The target is a DUF2218 domain-containing protein from Micromonosporaceae, and the sequence used here may be just one domain of it.

Target sequence: MPRSEAIVRTPHALHHLTQLGEHFATAVAVKTTANQALVDFTFGTCRLDATDDQLTLHADGLDDICLARIEYLVGEHLERLGARESLTTDWQPVTDSDPAQA

The binder is a nanobody (VHH) of 126 residues.

Starting design: QVQLQESGGGLVMTGGSLRLSCAVSGRTSRIFTYAWFRQAPGKEREFVSGMNLVLLKTYSADSVKDRFTISRDKTKNTVYLQMNSLKPEDTAVYYCAAGTGYRNPNLPAESRYQYWGQGTQVTVSS

Predicted complex (target, then binder):
């Protein structure tokens, strides 16, 4: 399954994680812990990991189009949430030799 | 690499119809957008119609949006432009283009498309 990652520097990482989780929970299954969320789109997933200064997004899709759709749905909404801090999402592919981080 | 081959151009009378085809081959898994552009003699190439496979949306220039329809047959990996109610000002070389970008505002711009066909001539006579 194709995979990608975006690393977003922000002092508001946990806040953005919470807002993204609440947003997607209106439409799809979301599992949230204190600093992590897993969004299940059925055509793939996005895991969010927050630290004090960083939000990391880990996407996987059933195919490249599904992956691009997840990148769009999560990235565009995050960019709207962080518009005042001019957040951008820059997705980088993850190869099969690079295992996903737990 | 991705290859694009247009066909279906020709001579047609004002008010007529024509369907252009774009056969797509090669490594297409990362192609997220397709578009048709056209270039009349002495003019810059302009956007006609496009589709975004990620957003599941199509777009057309105002001058053609009631008359031209872009579509795709996934099984044949072929993109079409159905042109109805043709006018002499539609005379141009028509190009199929394919790109890896899928975010809005970049769909009409030529620079967003990495792969281009050779073009097919459409001539609309009075």
């Amino acid at each position: 399954m194709p995979r990608s990652e975006a690393i977003v520097r922000t002092p508001h990482a946990l806040h953005h994680l919470t807002q993204l989780g609440e947003h997607f929970a209106t439409a799809v299954a979301v599992k949230t812990t204190a600093n992590q969320a897993l969004v299940d789109f059925t055509f793939g997933t996005c895991r969010l990991d927050a630290t004090d200064d960083q939000l990391t997004l880990h996407a996987d899709g059933l195919d490249d189009i599904c992956l691009a759709r997840i990148e769009y749905l999560v990235g565009e909404h995050l960019e709207r949430l962080g518009a005042r801090e001019s957040l951008t999402t820059d997705w980088q592919p993850v190869t099969d030799s690079d295992p996903a981080q737990a | 690499q991705v290859q694009l081959q247009e066909s279906g151009g020709g001579l047609v009378m004002t008010g007529g119809s024509l369907r252009l085809s774009c056969a797509v081959s090669g490594r297409t898994s990362r192609i997220f957008t397709y578009a048709w552009f056209r270039q009349a003699p002495g003019k810059e190439r302009e956007f006609v119609s496009g589709m975004n496979l990620v957003l599941l949306k199509t777009y057309s220039a105002d001058s053609v949006k009631d008359r031209f329809t872009i579509s795709r047959d996934k099984t044949k990996n072929t993109v079409y432009l159905q042109m109805n109610s043709l006018k002499p000002e539609d005379t141009a070389v028509y190009y199929c283009a394919a790109g890896t970008g899928y975010r809005n505002p970049n769909l009409p711009a030529e620079s967003r498309y990495q792969y281009w066909g050779q073009g097919t001539q459409v001539t609309v006579s009075s």

The site is a mostly helical patch of the target, with D64, I65, A68, R69, E71 and Y72 in helix and D63 and W91 in loops. Numbering runs sequentially along each chain and follows no antibody scheme. All structures and effects here come from a predictive model and may differ from real binding. Every substitution is in the binder, and each mutant is built on and compared with the incumbent, the best design so far.

With V54K and L55I in place, both in CDR2, predicted binding falls sharply. In the incumbent, V54 packs against target A68 and R69, its backbone hydrogen-bonding to R69, and L55 rests on target Y72. The mutant cannot be placed with confidence, so its contacts are unknown. A lysine beside the positive R69 may be unwelcome.

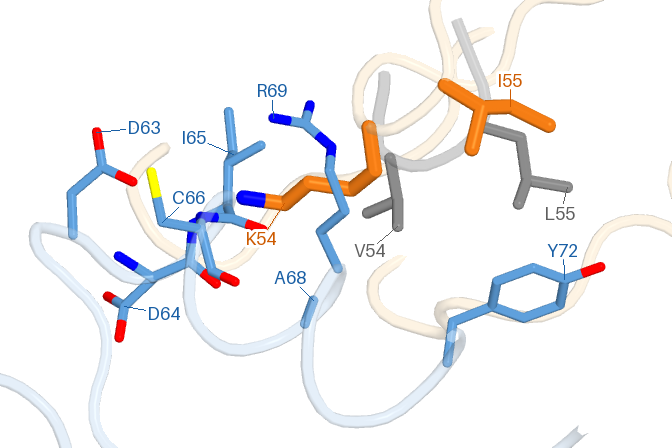
V54K and L55I laid onto the incumbent's pose near target A68, R69 and Y72, with old side chains gray, new ones orange and target residues blue. Here and below, any dashes link polar atoms that lie close in one sampled model; a bond that most other predictions lack is treated as absent in the text.

With F32W, V54I and R103S, the binder's modelled hold on the target loosens greatly. F32, in CDR1, lies across target D64, I65 and A68, while R103, in CDR3, forms salt bridges with target E76 and E79. No reliable pose emerges. Two packing residues grow and a charge disappears, and any of these could be responsible.

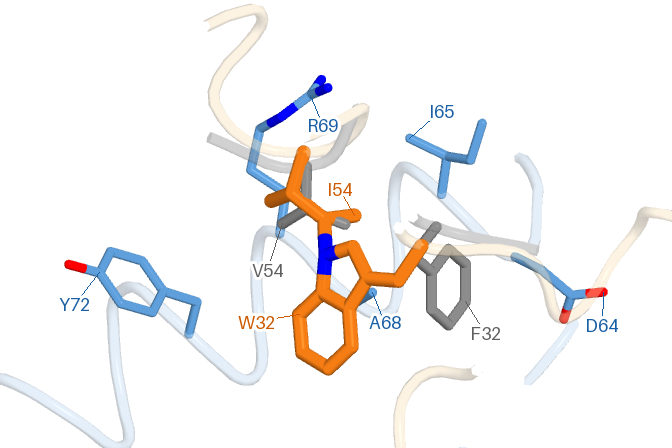
V54I and F32W laid onto the incumbent's pose, with target D64, I65, A68 and R69.

The way I see it, V54R with Y102I is a large loss for predicted binding. Y102, in CDR3, packs against target A68 and Y72 and hydrogen-bonds to target E71. Isoleucine offers neither ring nor hydroxyl, and R54 would bring positive charge toward target R69. Both explanations are inferences, since the pose is uncertain.

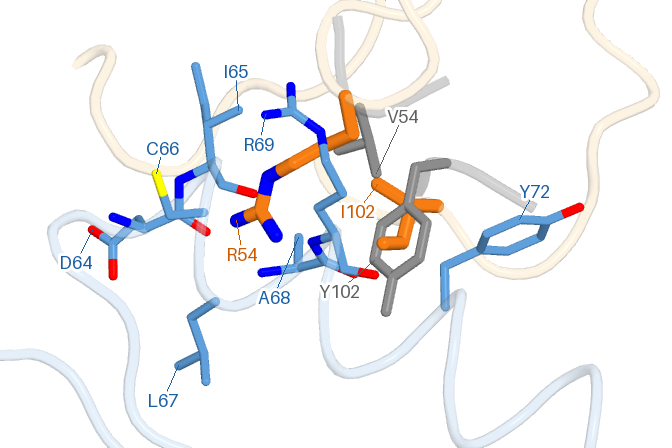
V54R and Y102I laid onto the incumbent's pose, with target A68, R69 and Y72.

The binder with F32P and L56F is predicted to underperform the incumbent. Proline removes the ring that covers target I65 and its neighbours, and it may bend CDR1. L56, in CDR2, only grazes target R69, so there is little contact to lose there, though a ring might crowd the loop. The model settles on no dependable arrangement.

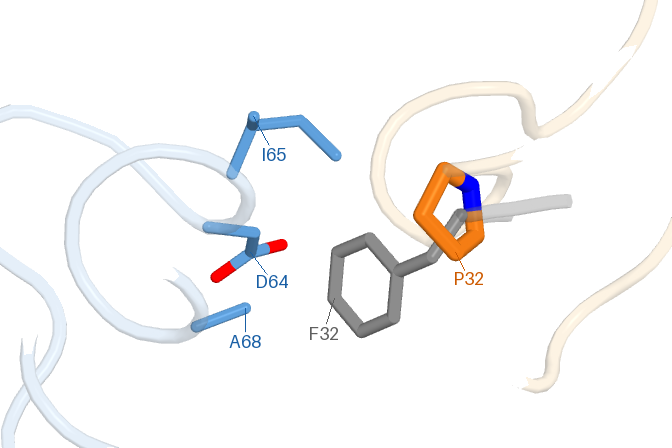
F32P beside target D64, I65 and A68.

With V54D and Y102M, the binder may well bind much less avidly, according to the prediction. Aspartate could in principle pair with target R69, but it also puts a charge where valine packs against target A68. Methionine gives up the ring facing target Y72. There is no trustworthy pose from which to judge either effect.

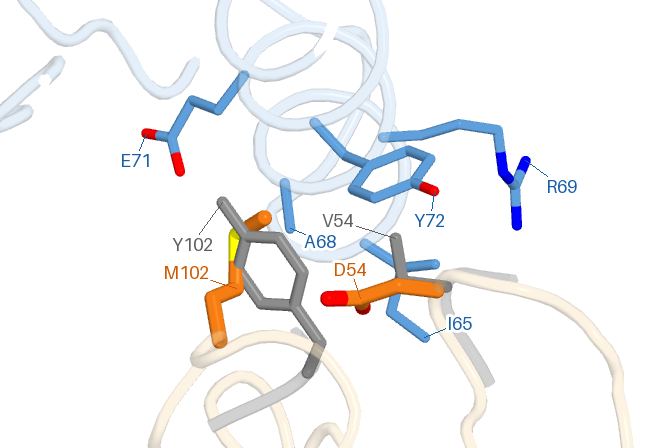
V54D and Y102M laid onto the incumbent's pose, with target A68, R69, E71 and Y72.

When F32I, L55I and R103K are introduced into the incumbent, computed binding is greatly weakened. These changes look mild, as they preserve hydrophobicity or charge, yet the binder's position becomes unclear. Isoleucine branches close to the backbone and may fit poorly where F32 meets target I65 or L55 meets target Y72.

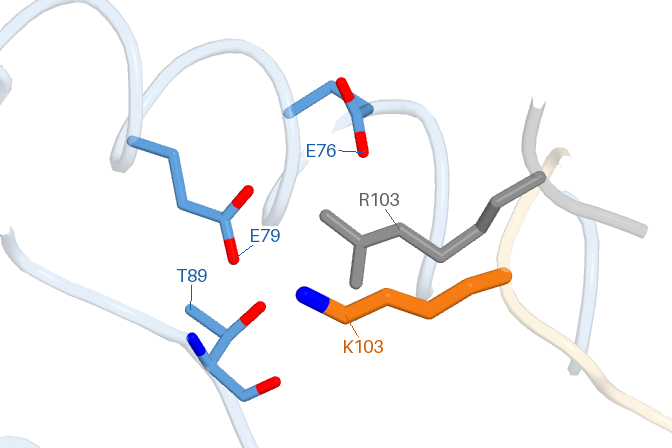
R103K laid onto the incumbent's pose, near target E76, E79 and T89.

With S29R and R103K in place, predicted binding stays about level. In CDR1, S29 hydrogen-bonds to target D64, whereas R29 packs against it and forms a salt bridge. K103 loses the arginine's salt bridges and only brushes target E76, E79 and T89. A gain may offset a loss, or neither may matter much. This suggests that R103K alone does not explain the previous mutant. The starting design remains the incumbent.

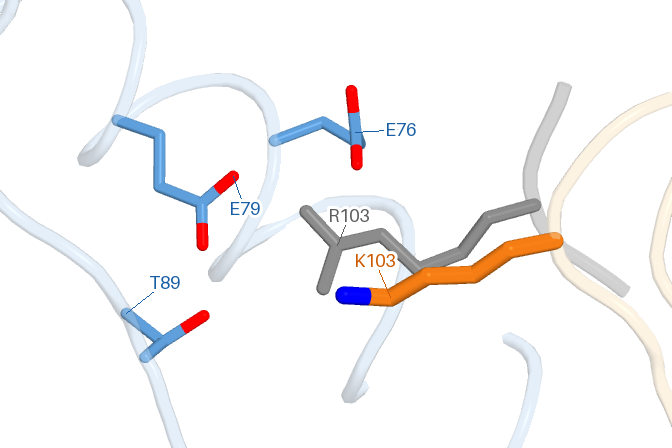
R103K with target E76, E79 and T89.

With S29E, V54P and R103E, the expected hold on the target loosens severely. The glutamates put negative charge where the binder faces target D64, E76 and E79, so repulsion is plausible. Proline also constrains the backbone at a position that hydrogen-bonds to target R69. No credible complex is available to separate these effects.

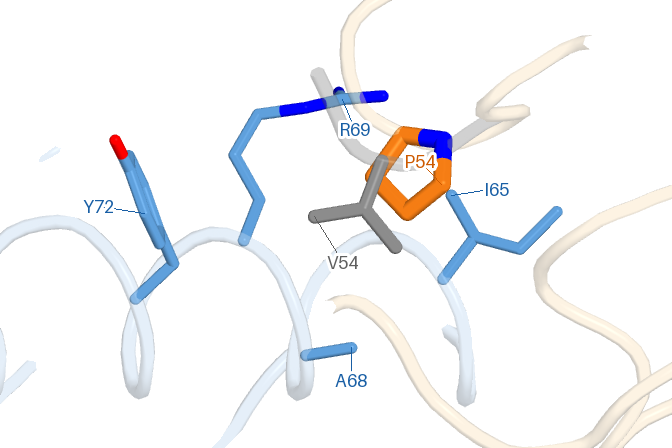
V54P laid onto the incumbent's pose, with target I65, A68, R69 and Y72.

I read F32D with L55F as a heavy loss for modelled binding. Aspartate replaces a hydrophobic ring with a negative charge next to target D64 and I65, which seems a poor match for both. F55 could conceivably stack on target Y72, but the placement is too doubtful to tell.

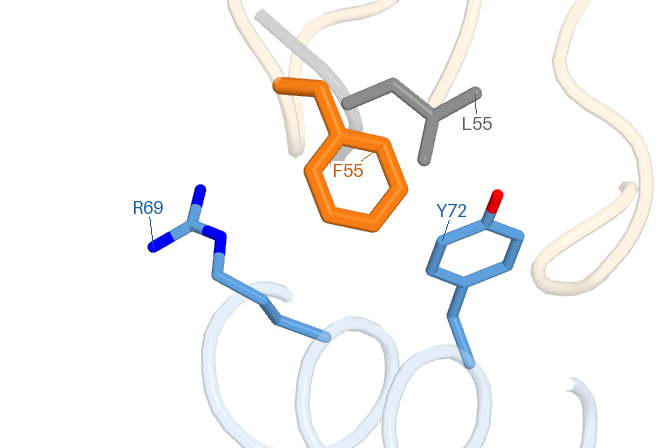
L55F laid onto the incumbent's pose, beside target R69 and Y72.

The binder with L55Y and R103Q falls far short of the incumbent in the prediction. Tyrosine adds bulk where leucine meets target Y72, and glutamine removes the charge facing target E76 and E79. The pose is again unresolved. Both mutants with a ring at 55 fare badly, which hints at limited room, although each carries another substitution.

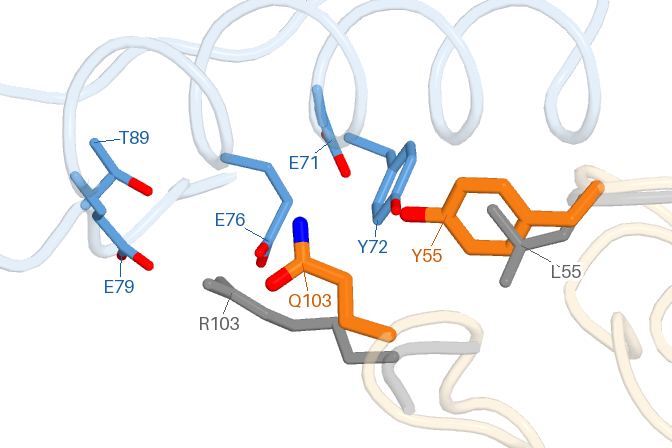
R103Q and L55Y laid onto the incumbent's pose, with target Y72, E76 and E79.

With R30E, F32V and L53F, the model suggests the binder may well bind far less avidly. R30, in CDR1, packs against target D64 and forms a salt bridge that glutamate would turn into repulsion. L53, in CDR2, packs against target I65, with a backbone hydrogen bond to target R69. The side chains flanking I65 change too, one shrinking and one growing, and no convincing pose results.

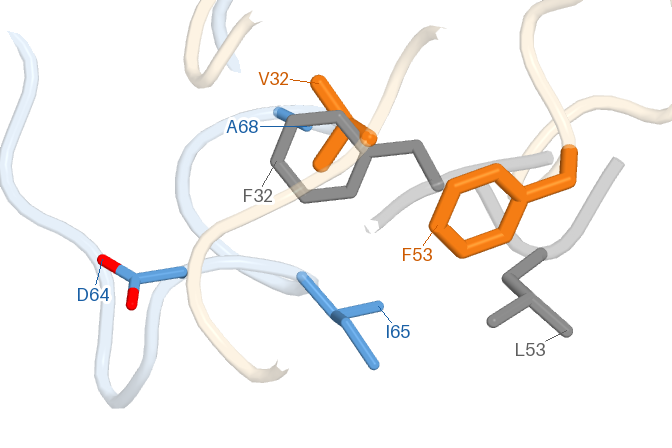
F32V and L53F with target D64, I65 and A68.

When R30T and F32Y enter the incumbent, predicted binding is much weakened. Threonine is short and neutral, so it cannot reproduce the salt bridge to target D64. Tyrosine keeps the ring by target I65 and adds a hydroxyl. With the binder's placement in doubt, I cannot apportion the loss.

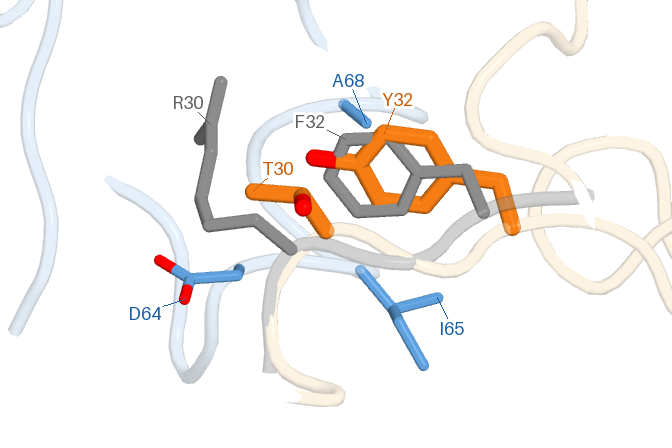
F32Y and R30T with target D64, I65 and A68.

With R30S and V54I in place, computed binding drops steeply. Serine again removes reach and charge opposite target D64, and isoleucine adds a carbon against target A68 and R69. No firm pose is found. Every mutant that alters V54 has fared badly, though none alters it alone.

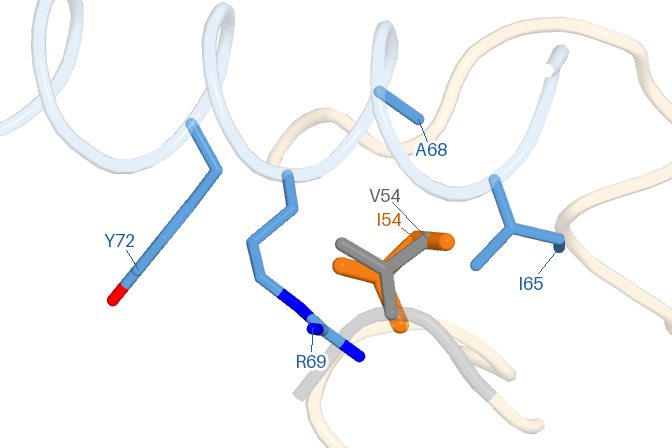
V54I with target I65, A68, R69 and Y72.

With Y102V and R103H, the predicted hold loosens a great deal. Valine is probably too short to span target A68 and Y72, and mostly neutral histidine is a weak partner for target E76 and E79. The model cannot seat this mutant reliably. Like isoleucine and methionine before it, valine leaves position 102 without a ring.

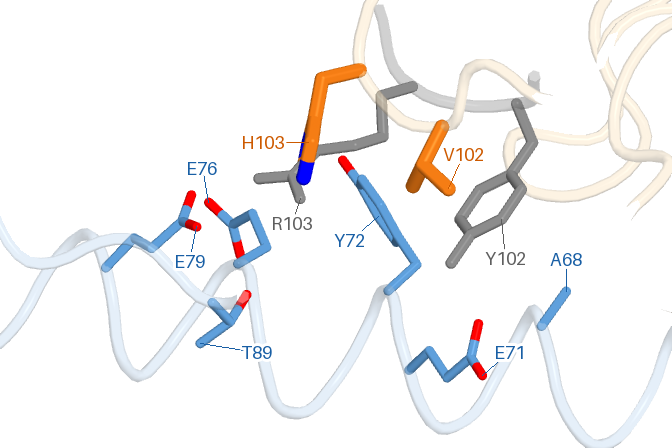
R103H and Y102V with target A68, Y72, E76 and E79.

To my eye, L55V with Y102W is a gain for predicted binding. V55 still packs against target Y72, and W102 keeps the contacts with target A68 and Y72 while giving up the hydrogen bond to target E71. The V54 backbone bond to target R69 and the R103 salt bridge to target E76 also disappear. The contacts therefore do not explain the gain by themselves. Perhaps the broader ring covers the helix better, with the smaller valine leaving it room. Both substitutions are carried forward in the new incumbent.

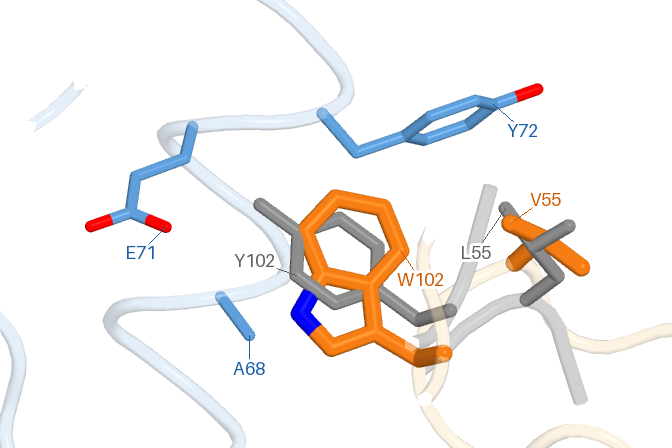
Y102W and L55V with target A68, E71 and Y72.

The binder with F32R, V55I and L56I is expected to underperform this incumbent by a wide margin. F32 now packs against target D64 and I65. Arginine might pair with D64, but it sacrifices the ring. V55 sits against target Y72, and L56 still only skims target R69. No secure pose is obtained, as with every mutant carrying isoleucine at 55.

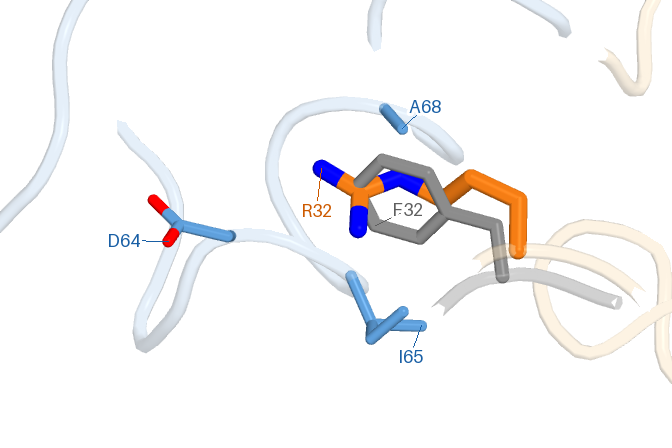
F32R with target D64, I65 and A68.

With S29G, R30K and F32Y, the binder may well bind more avidly, going by the model. In the incumbent, S29 makes only glancing contact with target D64 and I65, and G29 does the same. K30 packs against D64 without the arginine's salt bridge, and Y32 packs against I65 but no longer D64. Nothing in these contacts accounts for the gain, though glycine might let CDR1 settle differently. F32Y fared badly alongside R30T in the starting design, so its value seems to depend on its neighbours. All three substitutions are kept.

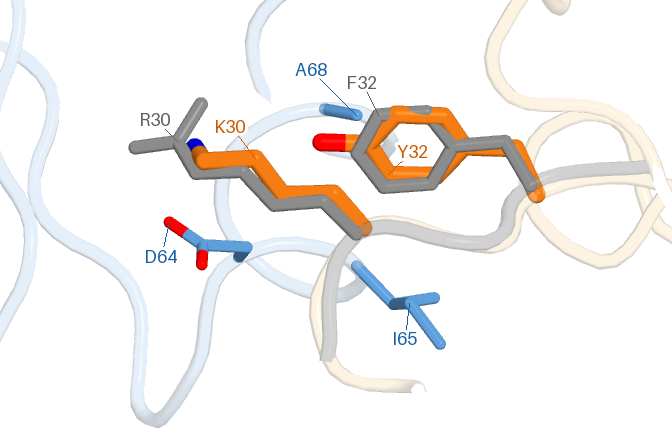
F32Y and R30K with target D64, I65 and A68.

The best design overall carries S29G, R30K, F32Y, L55V and Y102W. It is predicted to bind far better than the starting design, with moderate confidence in the modelled interface.

Final design: QVQLQESGGGLVMTGGSLRLSCAVSGRTGKIYTYAWFRQAPGKEREFVSGMNLVVLKTYSADSVKDRFTISRDKTKNTVYLQMNSLKPEDTAVYYCAAGTGWRNPNLPAESRYQYWGQGTQVTVSS

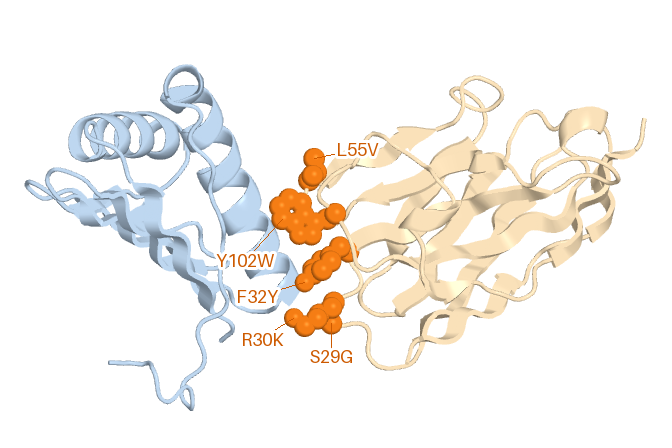
The whole final complex, with the target pale blue, the binder pale orange and the side chains that differ from the start as orange spheres.

The predictions favor a binder that covers the helical face running from target D64 to Y72, mainly through packing. In CDR1, they favor a long, positive side chain at 30 against target D64 and a phenylalanine or tyrosine ring at 32 against target I65. In CDR2, the preferred residues are aliphatic: L53 on target I65 with its backbone bonded to target R69, V54 on target A68, R69 and Y72, and V55 on Y72. In CDR3, they favor a large aromatic at 102, tryptophan in the best design, across target A68 and Y72. The hydrogen bond to target E71 and the salt bridges to target D64 and E76 appear dispensable.

The predictions disfavor acidic residues facing the target's acidic side chains, short neutral residues at 30, loss of the ring at 32 or 102, replacement of V54, and isoleucine or an aromatic at 55. Because every mutant combines substitutions, these preferences are inferred from combinations, and none is established for a single position.